Side-chain swaps in a minibinder against a RelE family toxin

The target was a RelE family protein, the toxin component of a toxin-antitoxin system. Its binding site comprised one face of a helix, an arginine-rich strand surface and the neighbouring loops.

Target sequence: MDTPYVIEIEPEVRLWLMNLPYNDFLVVEHVAELLRARPTTLGEPYSRHLGDGVRELRFSLGRRGGATRIPYWLAPGRRIVLLTVFRKTRRRETAEVARAKRAKVLCQTEHPPAHDVYTRTADEEKEKR

Starting 76-residue minibinder: MEELLKKIEKYEKRAEKLIEKSRGNEDAYDQFTMFQTQNQVLEKLLKKSNGDKEKIKKIENEYNEVKYQTDELEKQ

Modelled complex:
């Protein structure tokens, strides 16, 4: 029996999630649940490798389907760490990939306690307006 | 509810095929994946609706929009 993975969320991603419209949050939550269910095996179309142990969650948000990426890595201790978030404006954003790899390196030099798993309810989102 | 769930489940199989066929076109690939993900969320909401007619009607309307947009993209 495998110990389940826990999703940890870096501050940039946490702030971004808190500001999502609720319908977009439901999409992100769904894809994050897919990742938790298959942390090491999740692949196309929901995830791709970026190199250097960094992967990315892939989804489109908003009415126009804006392409959004959340780089992540599988850290020691069965942790999934969501590092950064960006909207893809080109096929692959070289600067954003480099930024995510730097965030992973910084995360490796720190061993914080597991962060809370992100969750939101409709009531919480409406109150934050 | 049972009829809408069957439509959603049938669509999931359609979406898988469309995504695979679109591998040579990243824009289409991403858009079909978006529609598939939206449909998967609708299935979860439908199962949580617990028979609430207003929730089911809203879900059906969203499903019809997802299907319409899929049909339009496939024509391209």
């Amino acid at each position: 029996m495998d110990t389940p993975y826990v999703i940890e969320i870096e501050p940039e991603v946490r702030l971004w999630l808190m500001n999502l419209p609720y319908n977009d949050f439901l999409v992100v939550e769904h894809v994050a649940e897919l990742l938790r269910a298959r942390p090491t095996t999740l692949g196309e179309p929901y995830s791709r490798h970026l190199g250097d142990g960094v992967r990315e969650l892939r989804f489109s948000l908003g009415r126009r389907g804006g392409a959004t990426r959340i780089p992540y890595w599988l850290a020691p201790g069965r942790r999934i760490v969501l590092l950064t978030v960006f909207r893809k404006t080109r096929r692959r954003e070289t600067a954003e990939v480099a930024r995510a790899k730097r965030a992973k390196v910084l995360c490796q030099t720190e061993h914080p306690p597991a962060h809370d798993v992100y969750t939101r309810t409709a009531d919480e989102e409406k109150e934050k307006r | 509810m049972e009829e809408l769930l069957k439509k959603i489940e049938k669509y999931e199989k359609r979406a898988e095929k469309l995504i695979e066929k679109s591998r040579g076109n990243e824009d289409a690939y991403d858009q079909f994946t978006m529609f598939q993900t939206q449909n998967q969320v609708l299935e979860k909401l439908l199962k949580k609706s617990n028979g609430d007619k207003e929730k089911i009607k809203k879900i059906e309307n969203e499903y019809n929009e997802v299907k319409y947009q899929t049909d339009e993209l496939e024509k391209q």

The binder met this site mainly through its second helix, where all swaps lay unless otherwise noted. All structures and outcomes were computed rather than measured, and real binding may differ.

The first design carried Q36L, replacing a glutamine that hydrogen-bonded to target Y46. All told, the variant was predicted to bind more strongly than the start, and it became the running best. The leucine packed against Y46, suggesting that a nonpolar contact suited this ring better.

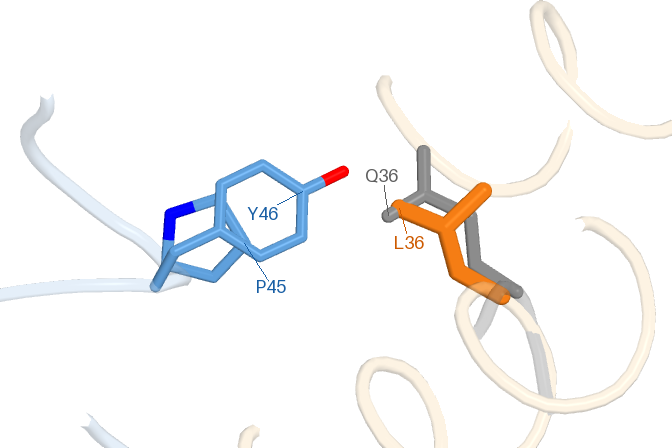
Q36L beside target P45 and Y46, with the old side chain in gray, the new one in orange and target residues in blue. Dashes in these pictures mark polar contacts in a single prediction; the text counts only contacts that most of the models share.

K44M replaced a lysine that lay against target H30 and hydrogen-bonded to it. The change decreased the binder's predicted affinity. Methionine made no lasting contact, probably because it lacked the charged amine that suited H30 and the nearby target E33.

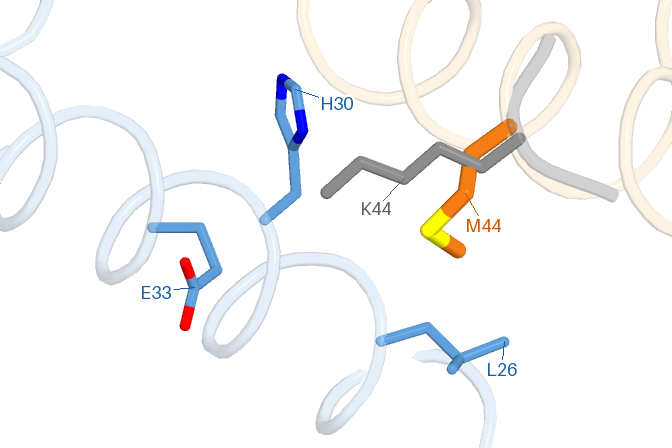
K44M beside target L26, H30 and E33.

E26R reversed the charge of a glutamate that formed salt bridges with target R48, R58 and K88. It was likely a large setback. The binder could no longer be placed reliably, plausibly because arginine was repelled by this basic patch.

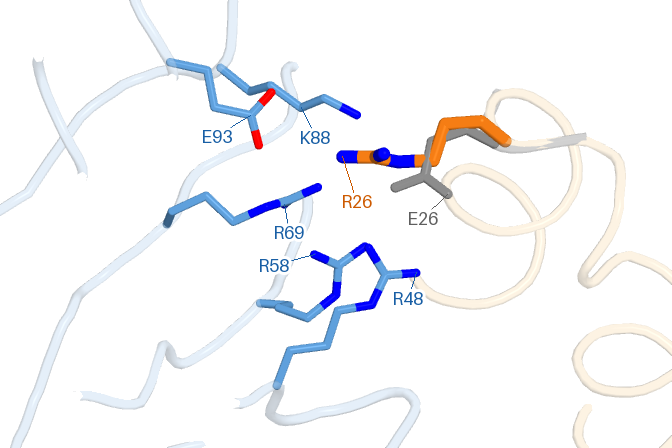
E26R, overlaid on the earlier pose, with target R48, R58 and K88.

E26N put a neutral amide in place of the same salt-bridging glutamate. The variant was predicted to bind far more weakly than the running best. Its placement was also uncertain, suggesting that avoiding repulsion was not enough and that the negative charge mattered.

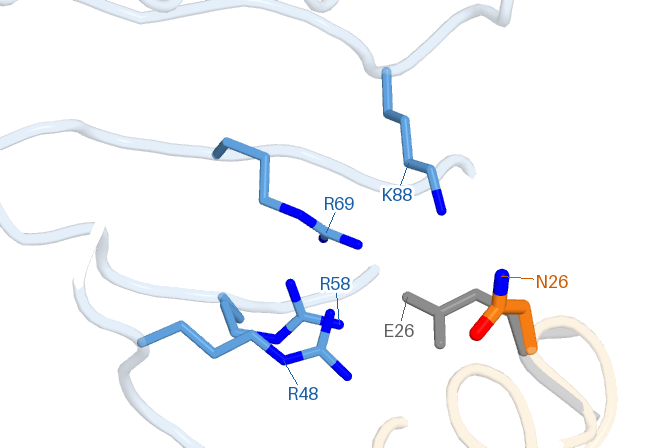
E26N, overlaid on the earlier pose, with target R48, R58 and K88.

Q40Y replaced a glutamine that rested on target H30 and hydrogen-bonded to both H30 and Y46. The change sharply decreased modelled affinity. No dependable binding arrangement emerged, perhaps because the ring was too bulky for this space.

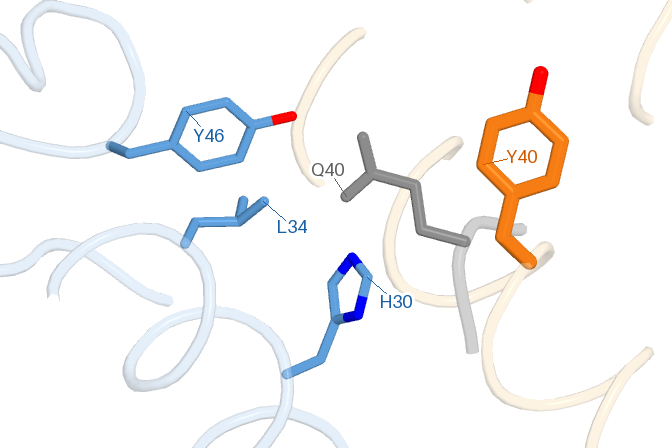
Q40Y beside target H30, L34 and Y46.

D30H exchanged an aspartate that formed salt bridges with target R58 and R69. It was likely a major setback. The binder's position became uncertain, presumably because histidine could not supply the charge that paired with these arginines.

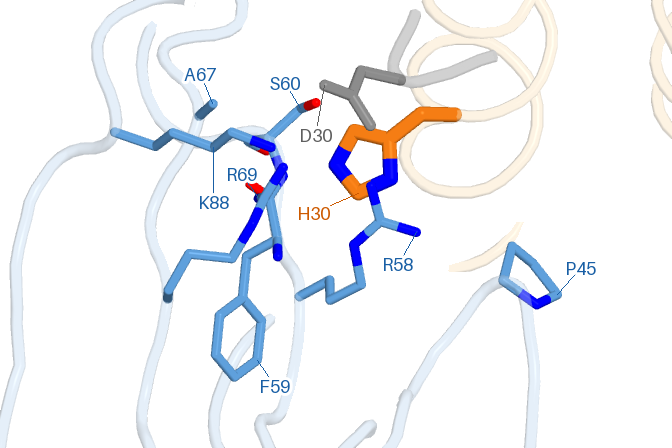
D30H beside target R58, S60 and R69.

Q40G removed the side chain that linked target H30 and Y46. On balance, the variant was predicted to bind about as well as the running best, which stayed unchanged. Glycine only grazed H30, and binder T37 lost contact with Y46, but binder K44 gained a salt bridge to target E29. That gain may have offset the losses.

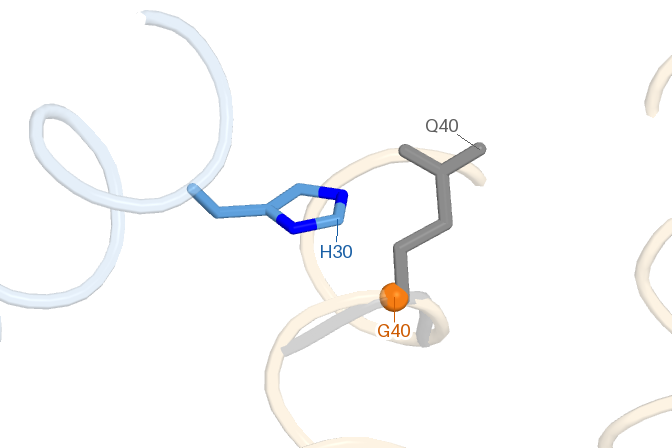
Q40G beside target H30, with the old binder overlaid on the new pose.

Q31R changed a glutamine that had no stable contact with the target. The swap increased predicted affinity and joined Q36L in the running best. Arginine made no stable contact either, so the contacts did not explain the gain.

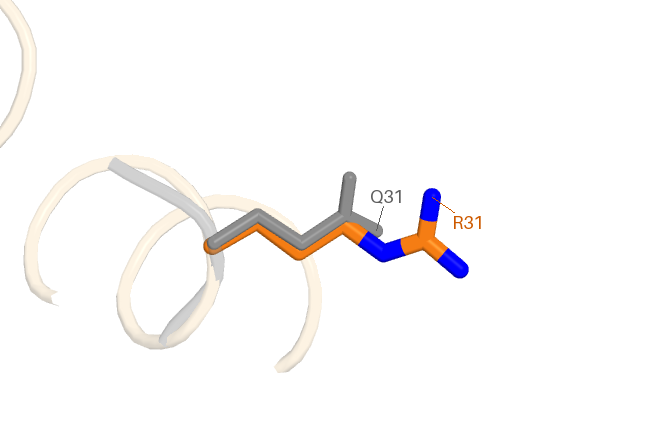
Q31R, with no target residue near enough to be drawn.

T37L replaced a threonine that leaned on target Y46. It was likely an improvement and was carried forward. Leucine kept that contact and also reached target V27, V31 and F59, apparently filling a hydrophobic pocket that the smaller, polar threonine had left partly empty.

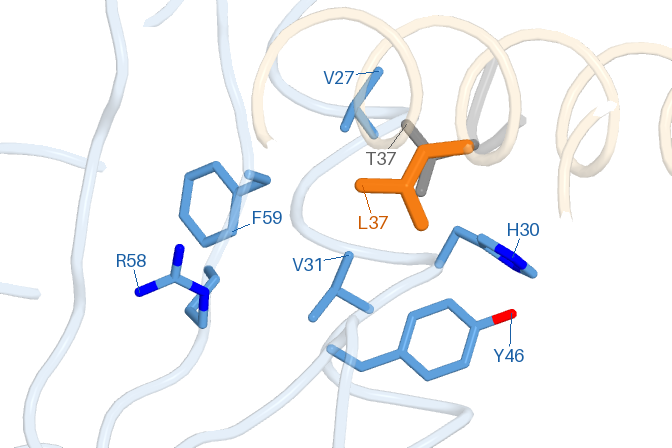
T37L beside target V27, V31, Y46 and F59.

D30A trimmed the aspartate paired with target R58 and R69 to a methyl group. The variant was expected to bind far more weakly. No reliable complex was obtained. Since small alanine fared as poorly as histidine, loss of the carboxylate seemed a better explanation than crowding.

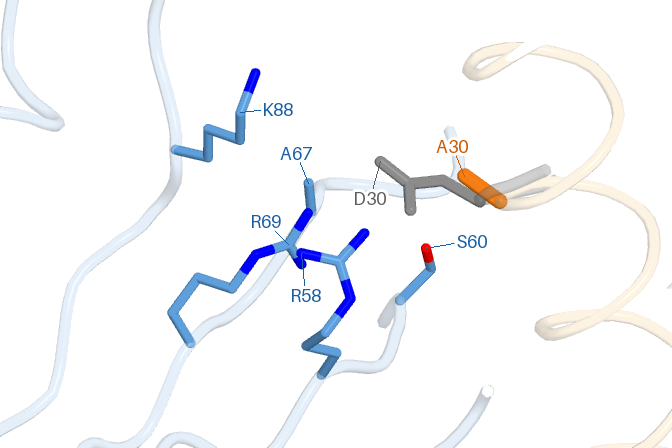
D30A beside target R58, S60 and R69.

D30P+L36Y+K44R altered that same aspartate, the leucine against target Y46, and the lysine that now touched target H30 and formed a salt bridge with E33. Together, the changes greatly decreased predicted affinity. The binding mode was left uncertain. Losing the aspartate and putting proline into a helix were both plausible causes, but the swaps' effects could not be separated.

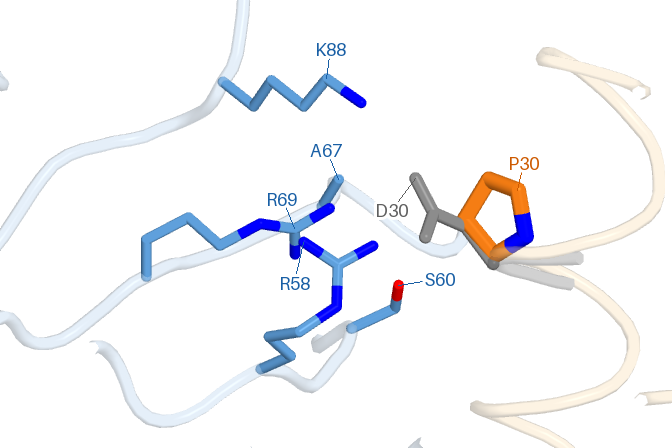
D30P, overlaid on the earlier pose, with target R58 and R69.

K44E reversed the charge of the lysine that met target H30 and E33. It was likely a setback. The glutamate found no steady partner, consistent with a lost salt bridge and possible repulsion from E33.

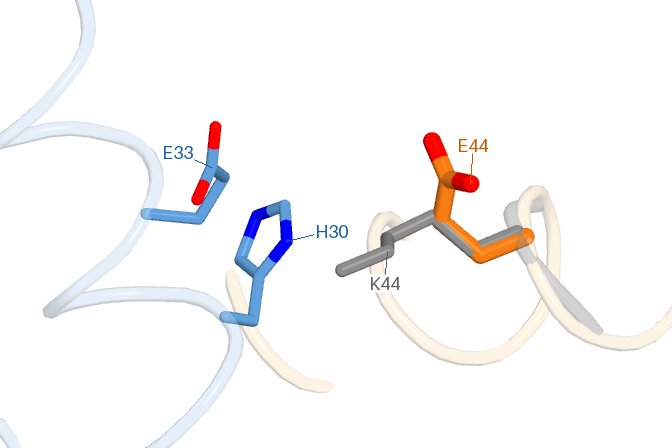
K44E beside target H30 and E33.

Y29V replaced a tyrosine that hydrogen-bonded to target E44 and lay against P45. Overall, the variant was predicted to bind more weakly. Valine scarcely reached P45, and although binder T33 gained contact with target Y46, binder L36 lost its packing and Q40 its hydrogen bond there. The tyrosine may therefore have helped seat the helix, besides making contacts of its own.

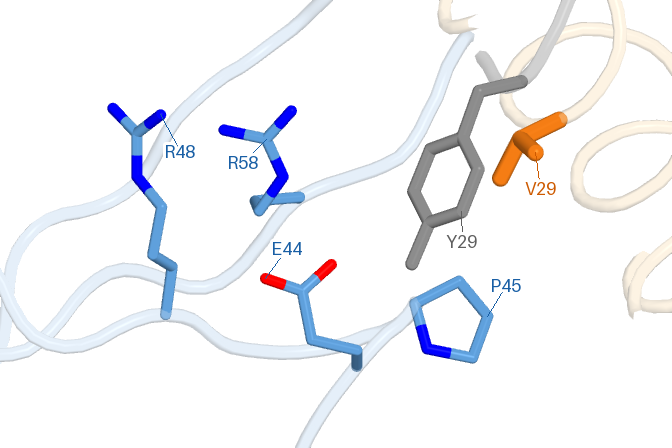
Y29V beside target E44 and P45.

K44H substituted histidine for the lysine contacting target H30 and E33. The change lowered computed affinity. Like methionine and glutamate, the shorter, mostly neutral histidine held no contact, suggesting that this position needed a long, positively charged side chain.

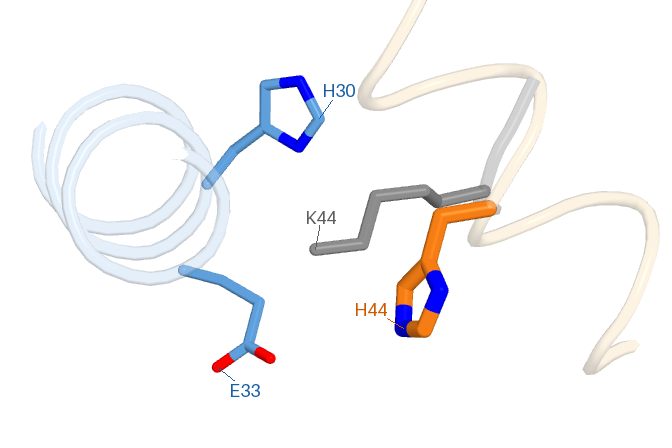
K44H beside target H30 and E33.

M34Q exchanged a methionine that sat against target S60 and G65. It was likely an improvement and entered the running best. Glutamine retained the S60 contact and hydrogen-bonded to the backbone of target G62, while binder R31 now bonded to the backbone of target R63 and rested on G65. These polar links to the loop apparently outweighed the lost packing of binder L36 on target Y46 and of binder K44 on target H30.

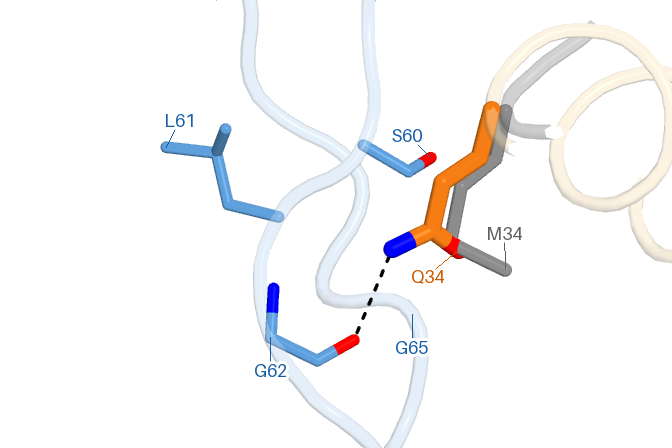
M34Q beside target S60, G62 and G65.

L37Y replaced the leucine nestled among target V27, V31, Y46 and F59. All told, the variant was predicted to bind far more weakly. Tyrosine kept those contacts and added hydrogen bonds to the target backbone at P45 and R58. Binder Q34 gained a bond to the backbone of target S60, while binder R31 lost its bond to R63. The contacts did not account for so large a drop, though burying a bigger, more polar group may have been costly.

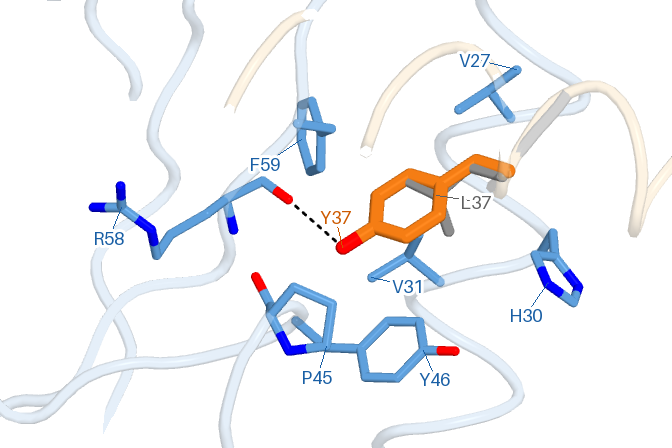
L37Y beside target V27, V31, P45, Y46, R58 and F59.

R14K+I19V+L45I combined two swaps in the first helix with one in the second. Binder R14 had no regular target contact, I19 packed against target P45, and L45 only brushed target L26. The combination increased predicted affinity and was retained. Binder V19 still met P45, K14 and I45 made no stable contact, and L36 regained its packing on target Y46. A subtle repacking of the helices was possible, but no single swap could be credited.

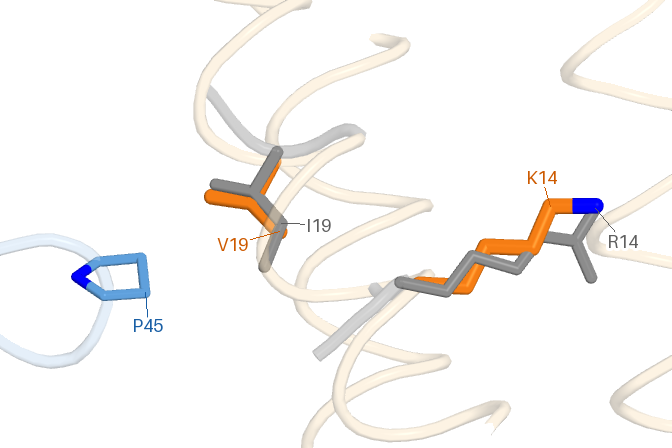
I19V and R14K, shown with target P45.

E26I+Y29R+K44N replaced the glutamate paired with target R48 and R58, the tyrosine contacting target E44 and P45, and the lysine bonded to target H30 and E33. The set was likely a large setback. Binder R29 formed a salt bridge with target E44 and kept the P45 contact, but I26 hardly reached target R58, and N44 only skimmed target H30. Binder T33 gained contact with target Y46, whereas L36 lost its packing there, Q40 its hydrogen bond to Y46, and L37 its contact with target F59. The earlier single swaps suggested that removing binder E26 contributed heavily, although this design did not isolate it.

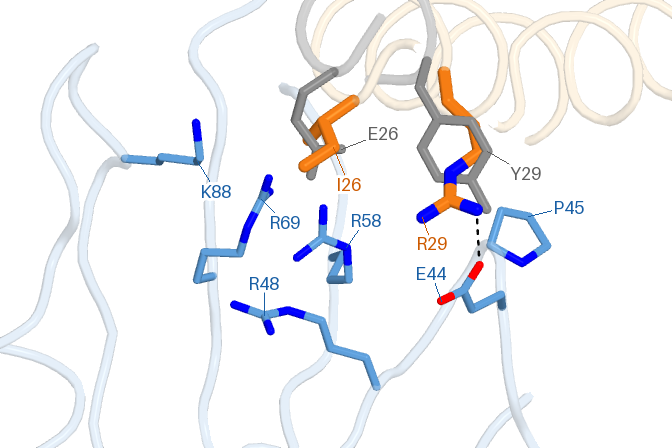
Y29R and E26I beside target E44, P45, R48 and R58.

The best design overall carried R14K+I19V+Q31R+M34Q+Q36L+T37L+L45I. It was predicted to bind far more strongly than the start, and its interface was modelled with confidence.

Final sequence: MEELLKKIEKYEKKAEKLVEKSRGNEDAYDRFTQFLLQNQVLEKILKKSNGDKEKIKKIENEYNEVKYQTDELEKQ

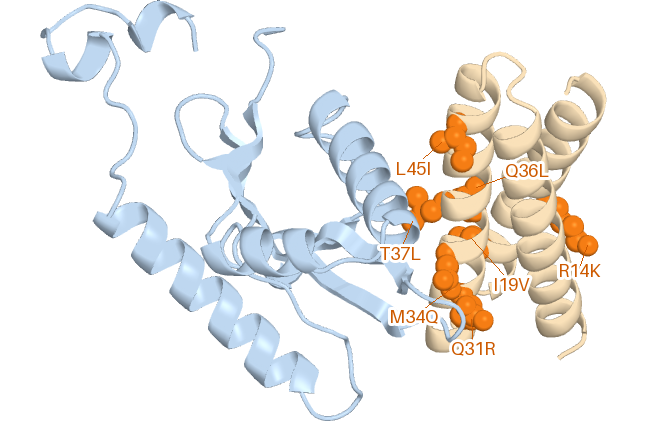
The final complex, with the target in pale blue, the binder in pale orange and side chains that differ from the start as orange spheres.

The predictions favored a binder helix with acidic residues toward one end and a hydrophobic middle. Binder E26 and D30 paired with target R48, R58 and R69, and every design lacking either acid fared far worse. Leucine was preferred at binder position 37, in the pocket of target V27, V31, Y46 and F59, and at position 36 against Y46. Binder V19 and T33 added packing on target P45, as did binder V41 on target L26 and H30, though none was varied alone.

Around this core, the predictions favored tyrosine at binder position 29 for target E44 and P45, glutamine at 34 and arginine at 31 for the target loop backbone at G62 and R63, and lysine at 44 for target H30 and E33. Binder position 40 accepted glutamine or glycine. The changes to avoid were removing either acid, introducing tyrosine at 37 or 40, shrinking Y29 to valine, and giving up the positive charge at 44.